# Nanobody changes against a bacterial cysteine-rich domain-containing protein

The starting design is a nanobody that rests all three CDR loops on a bacterial cysteine-rich domain-containing protein, covering a short strand and the helices and loops around it. All structures and binding effects here are model predictions and should not be taken as experimental results.

Target: MRAHLFIPCLVEDCQPEAAEAVAEVLERLDVEVRHPAGQTCCGQLAYKTGDIKNARRLAARYLDVFAEPGPVVCPSGSCVKMVHTYPELFAPGEPEHARAVDLAARTFEFCAFVVGLPGWADIGARLDIRVCYHGSCQLQGLPGVDAPRELLRGVRGLTLLEAERPDRCCGFGGVFSLQFSAVSEALAEDKCREILALDPDVLVSAEPSCLMNISGRLARLGRPLPALHVAQVLAAGMRKETPSWK

Starting nanobody: QVQLQESGGGLVQAGGSLRLSCAASEHYKYINAVGWFRQAPGKEREFVAAINLYINITYYADSVKGRFTISRDNAKRTQYLQMSSLKPEDTAVYYCAAVHIALNVEDEEEYEYWGQGTQVTVSS

This is the structural model for those sequences.
Amino acid sequence: MRAHLFIPCLVEDCQPEAAEAVAEVLERLDVEVRHPAGQTCCGQLAYKTGDIKNARRLAARYLDVFAEPGPVVCPSGSCVKMVHTYPELFAPGEPEHARAVDLAARTFEFCAFVVGLPGWADIGARLDIRVCYHGSCQLQGLPGVDAPRELLRGVRGLTLLEAERPDRCCGFGGVFSLQFSAVSEALAEDKCREILALDPDVLVSAEPSCLMNISGRLARLGRPLPALHVAQVLAAGMRKETPSWK
Amino acid sequence: QVQLQESGGGLVQAGGSLRLSCAASEHYKYINAVGWFRQAPGKEREFVAAINLYINITYYADSVKGRFTISRDNAKRTQYLQMSSLKPEDTAVYYCAAVHIALNVEDEEEYEYWGQGTQVTVSS
């Protein structure tokens, strides 16, 4: 099986180790990995701010970037949801509409993709570590919202901690934080207190924006905590080596 | 393991209706495509309908468009095939199928999990 990596701009610019781990996990599960050139932005910000003209332009570019057949795998639920919205950006009579439907149909969130692959259950991943998992509100409504937990539980020796319900937001989310800053900050601080009370070794999420925002808030509180994408924990478990704190 | 169970088949007069159901085990939640196929006596199995569960888009064979409707109850992990305006040529064993990943939902070779089949007989 051949998969195309969809690397969100946030991951490429701020969390390159997460992208490397995504590729490593897929390759260890016998998935051939391609990284198509010309990836810029999925158009989520333009869409959420009502700039439909630019959202359409960015979507059309991604139709070209991912034109080759095969699954598209992305380590961000919010970017996956944006791609799943692409068919709505084009009228059914436009040539882009059929291409948008095709791309949406083969674009998957990383954890949801991996959890159903042959061989995950038998890979024998092991890592003795205390993980606080943050269930992002951005995964709500996607199939396989529980896939990150199932993958983490599949790592022997891993202690999975969380006190959060899936419906509880971390207070991060582009336009929301800009429009409701006081509420966003309060939600973020509540999340940080909850995480610290669990006394984990690392913070883990399947959503890169939540990782960056929560880890940044913890650092500003003088309580820094390593923050890893689920893919980084899985890769370390497959190697049986403690992840690097970068 | 995903286990699939069809129900709702039977004998019906031409012009009638049936609803087929396909229920799955708890492992079904990692499935991203489901479909219905049918095999008439002496013929190859053919595509009927499918749904991509990620984007909730349905696909139909030309022979059944406008007469059949595929749907899904995600909470029950059950998909349905509502068949109306049935014709004698719709007589077949109907199979539900599911897979984690399908790039071409009409290609039966992409489906990993299959039900045992349920007979639909349409009399003239």

Numbering runs sequentially along each chain and follows no antibody scheme. In CDR1, Y30 lies against the target's V115 and A147 and hydrogen-bonds to E150. In CDR2, N52 bonds to the backbone of target A105, while Y54 and I55 both meet target H84. In CDR3, H100 bonds to the backbone of target A112 and F113, I101 covers target F108 and F113, and L103 touches target G70 and P71.

Each step changes the parent, the best nanobody so far.

## Step 1: Y30K, Y54V and I101M

Together, these changes are predicted to diminish binding greatly. The variant cannot be placed reliably on the target, so there are no new contacts to compare. Losing two interface tyrosines is a plausible cause, but no change is isolated. The starting design remains the parent.

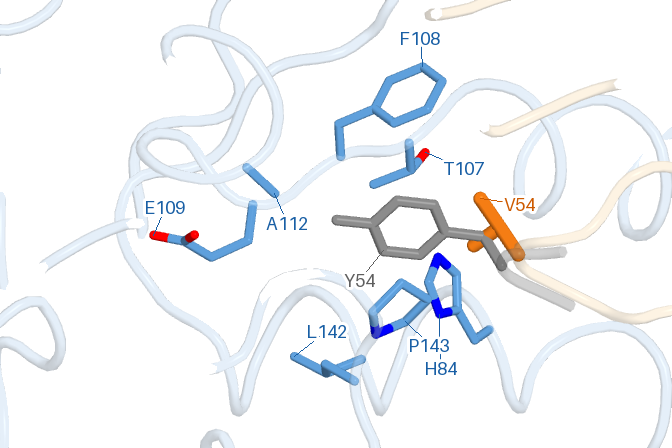
Y54V near target H84, F108 and P143, with the old side chain gray, the new one orange and target residues blue. Dashes in these pictures mark polar contacts in a single prediction; a bond that most other predictions lack is treated as absent in the text.

## Step 2: Y54Q

Y54Q is predicted to boost binding and is carried forward. Glutamine keeps tyrosine's contacts with target H84, F108 and P143 and adds a hydrogen bond to the backbone of T107. This suggests that the site rewards a side chain able to pair with the strand's polar backbone.

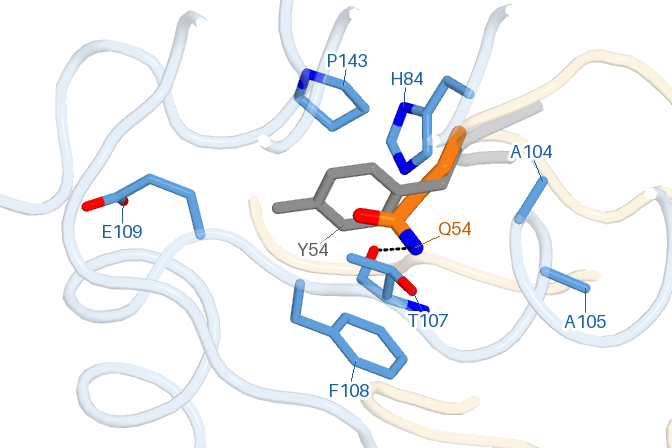
Y54Q among target H84, T107, F108 and P143.

## Step 3: I57V, I101E and L103F

Computed binding goes down sharply, and the parent stays. V57 nearly loses isoleucine's contact with target V101. F103 leaves target G70 and R106, keeps P71 and reaches M1, F108 and F113. E101 still faces target F108 and F113, where burying a charge against aromatic rings is probably costly, although the three effects cannot be separated.

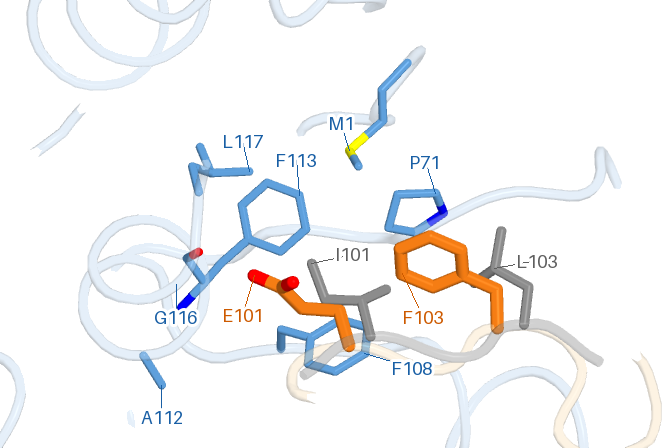
L103F and I101E with target M1, P71, F108 and F113.

## Step 4: I55Y

The I55Y variant is predicted to bind worse and is set aside. Tyrosine keeps target H84 and A104 but trades A105 for P87, with no new hydrogen bond. In this parent, the larger ring may fit less snugly against the helices.

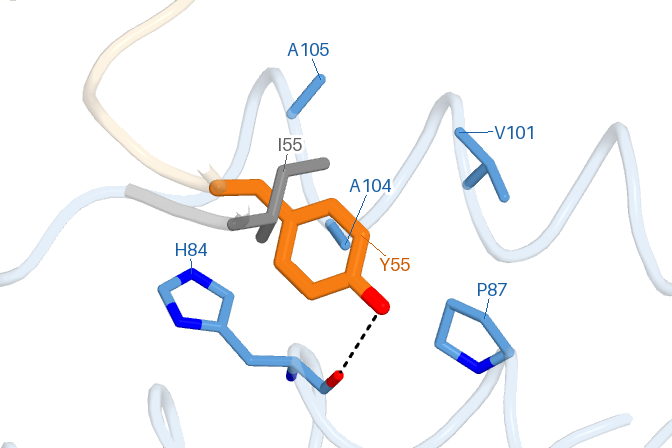
I55Y beside target H84, P87, A104 and A105.

## Step 5: N32L, Q54Y and L103S

This combination is expected to enhance affinity and becomes the parent. L32 meets target F108 as asparagine does, offering a nonpolar surface that may suit the ring better. The restored Y54 keeps target H84, F108 and P143 and bonds to the backbone of E109 instead of T107. S103 retains leucine's contacts with target G70, P71 and R106.

Elsewhere, binder H100 gains a hydrogen bond to the backbone of target G116, while binder Y30 and N52 lose some packing. This step alone cannot apportion the gain.

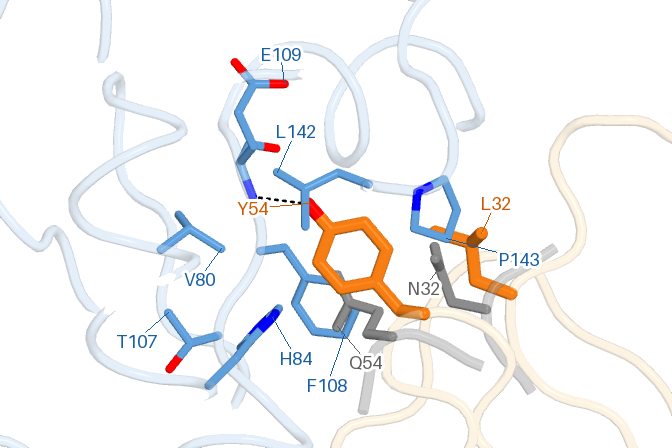
Q54Y and N32L around target H84, F108, E109 and P143.

## Step 6: L32F and I55L

Predicted binding is essentially unchanged, so neither change is kept. F32 shifts from target F108 to A112 and P143, and L55 touches the same residues as isoleucine. Binder Y30 regains target G144 and A147, without evident net benefit.

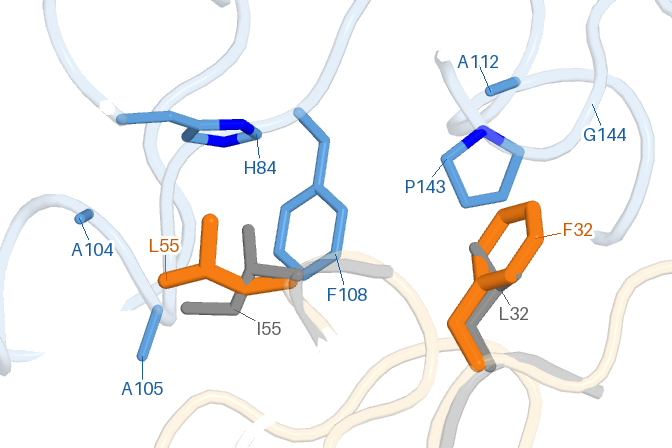
I55L and L32F with target H84, A105, F108, A112 and P143.

## Step 7: Y28F

Y28F leaves computed binding about level, and the parent stays. Neither ring makes lasting contact with the target, which probably explains why the hydroxyl is dispensable.

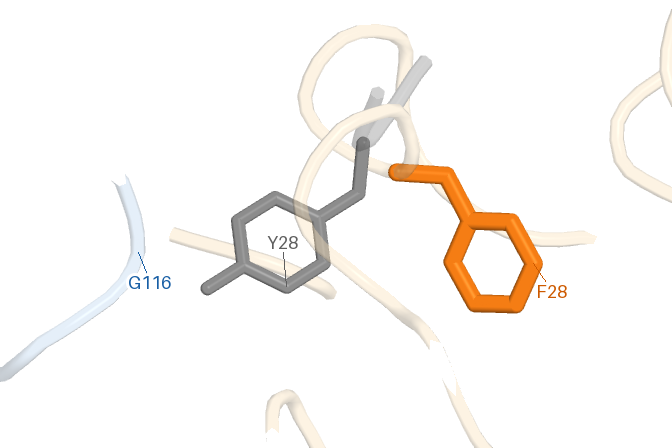
Y28F with target G116.

## Step 8: L53Y, Y59V and S103T

This variant is expected to be a much weaker binder and is dropped. Position 53 only grazes target P143 before and after, V59 loses a marginal contact with target A105, and T103 keeps serine's partners. These small differences do not explain so large a loss.

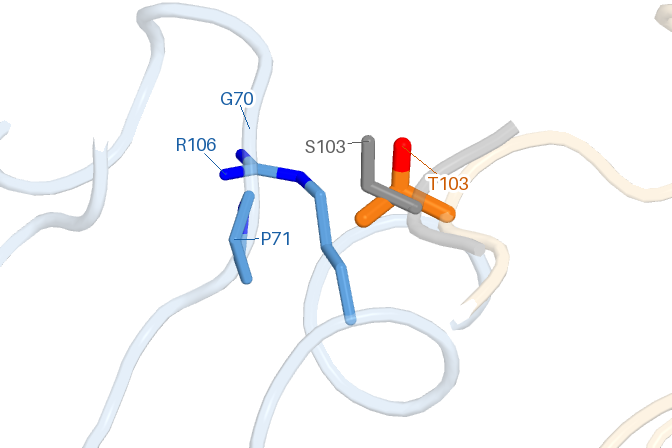
S103T beside target G70, P71 and R106.

## Step 9: S103L

On its own, S103L is expected to reduce affinity, so serine stays. Leucine touches target G70 and P71 but loses R106. Binder H100 also loses its bond to target G116, though binder Y30 picks up target A147. A small side chain seems to suit this spot better, suggesting that L103S contributes to the gain in step 5.

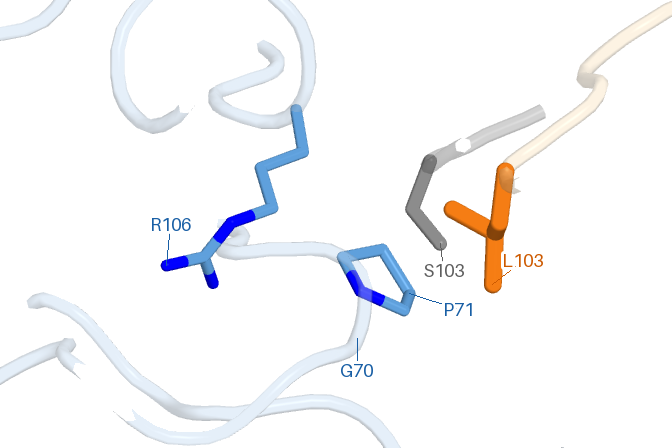
S103L beside target G70, P71 and R106.

## Step 10: L32Q, L53Y and S103L

With these three changes, the nanobody is predicted to bind far worse, and none is kept. Q32 stays on target F108 and bonds to the backbone of A105, Y53 only brushes target P143, and L103 retains just target P71. Binder Y30 and I57 gain packing, but Y54 loses its bond to target E109.

Leucine at 103 probably explains part of the loss. L53Y also appears in step 8, which makes it suspect, but it is never tested alone.

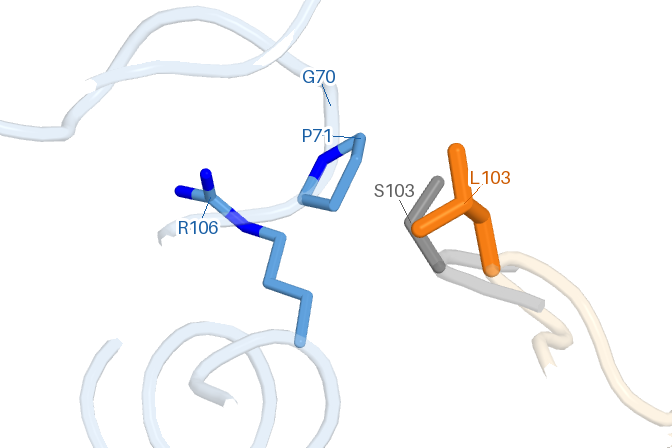
S103L in the triple variant, with target G70, P71 and R106.

## Step 11: L32Y and S103A

Expected affinity holds about steady, and the parent is retained. Y32 keeps target F108, adds A112 and P143, and bonds to the A112 backbone. A103 preserves serine's contacts, while binder H100 loses its bond to target G116. Gains and losses may cancel, or small size may matter more than the hydroxyl at 103.

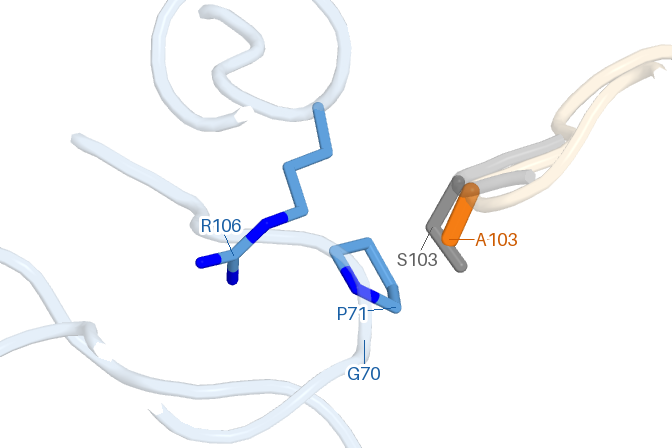
S103A next to target G70, P71 and R106.

## Step 12: Y30H and I55Y

Computed binding goes up, and both changes are carried forward. H30 keeps target V115 and G116 and forms a hydrogen bond to E150 that the parent's tyrosine lacks. Y55 retains target H84, A104 and A105 and bonds to the H84 backbone. Binder H100 gains contact with target L117 and loses its bond to G116.

Unlike in step 4, Y55 adds a bond without giving up A105. The altered neighbors may let it sit better, or H30 may supply the gain; no variant separates the two.

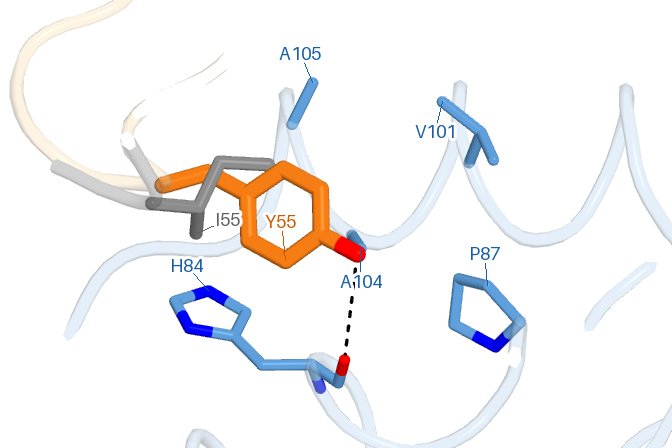
I55Y among target H84, P87, A104 and A105.

## Step 13: N52S and Y59F

This pair is predicted to bind about as well as the parent and is not kept. S52 loses asparagine's bond to the backbone of target A105. F59 settles against target V101 and A105, and binder Y54 reaches target V80, so added packing may offset the missing bond.

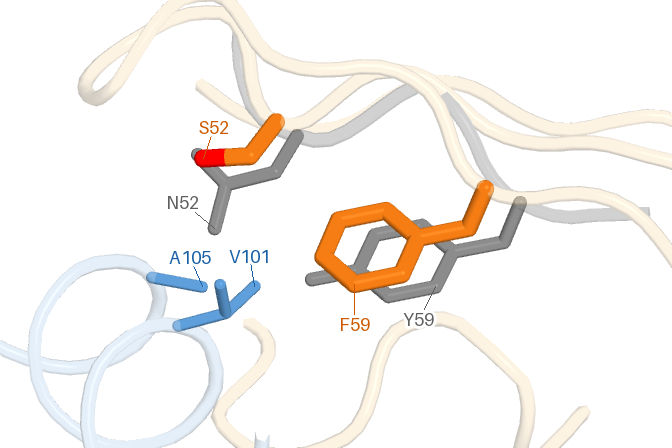
Y59F and N52S near target V101 and A105.

## Step 14: L53I

L53I makes no appreciable difference to computed binding, and leucine stays. Both isomers only skim target P143, consistent with a position at the rim of the interface.

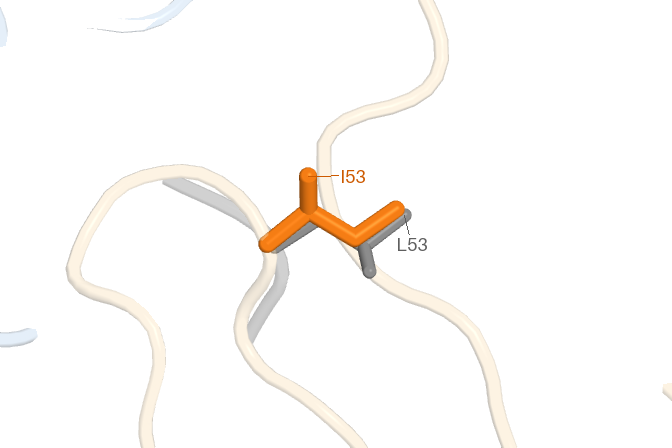
L53I, with no target residue close enough to be drawn.

## Step 15: L53F and S103T

Predicted affinity is much the same, and the parent stands. F53 remains marginal to target P143, while T103 keeps target G70 and R106 and adds P71. Binder I101 loses target P71, and binder Y55 loses its bond to target H84. Threonine's tolerance here hints that the loss in step 8 comes from the other changes, although the parents differ.

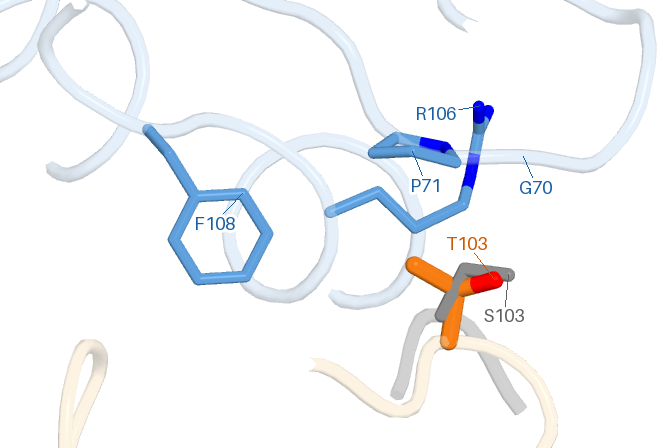
S103T with target G70, P71, R106 and F108.

## The design with Y30H, N32L, I55Y and L103S

The best design comes from step 12. It is predicted to bind far better than the start, with a confidently modelled interface.

Final nanobody: QVQLQESGGGLVQAGGSLRLSCAASEHYKHILAVGWFRQAPGKEREFVAAINLYYNITYYADSVKGRFTISRDNAKRTQYLQMSSLKPEDTAVYYCAAVHIASNVEDEEEYEYWGQGTQVTVSS

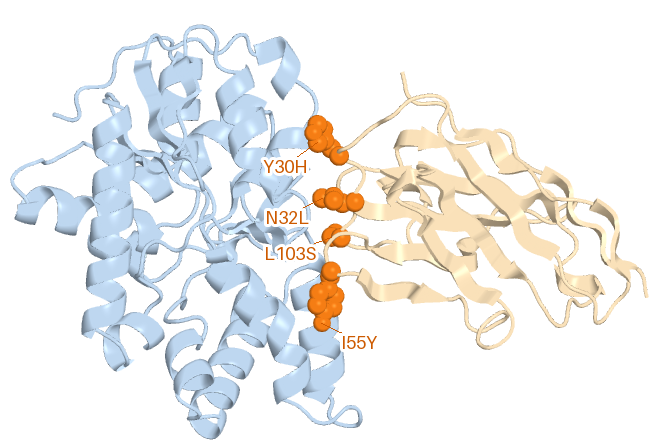
The final complex, with the target pale blue, the binder pale orange and side chains that differ from the start as orange spheres.

## What this target wants

The predictions favor nonpolar cover for target F108 and F113, supplied by binder L32, Y54 and I101, surrounded by hydrogen bonds to the target's backbone. Those bonds run from binder N52 to target A105, Y54 to E109, Y55 to H84, and H100 to A112 and F113. Both glutamine and tyrosine can reach the backbone from position 54, while tyrosine at 55 appears to depend on context. Target E150 takes a hydrogen bond from binder H30 and a salt bridge from binder K29.

At binder position 103, the predictions favor a small residue such as serine. Positions 28 and 53 tolerate conservative changes, and 32 accepts aromatic rings in the combinations tried. Leucine at 103 is best avoided. On weaker evidence from combined changes, so are a charge at 101, tyrosine at 53, and replacing the rings at 30 and 54 with lysine and valine.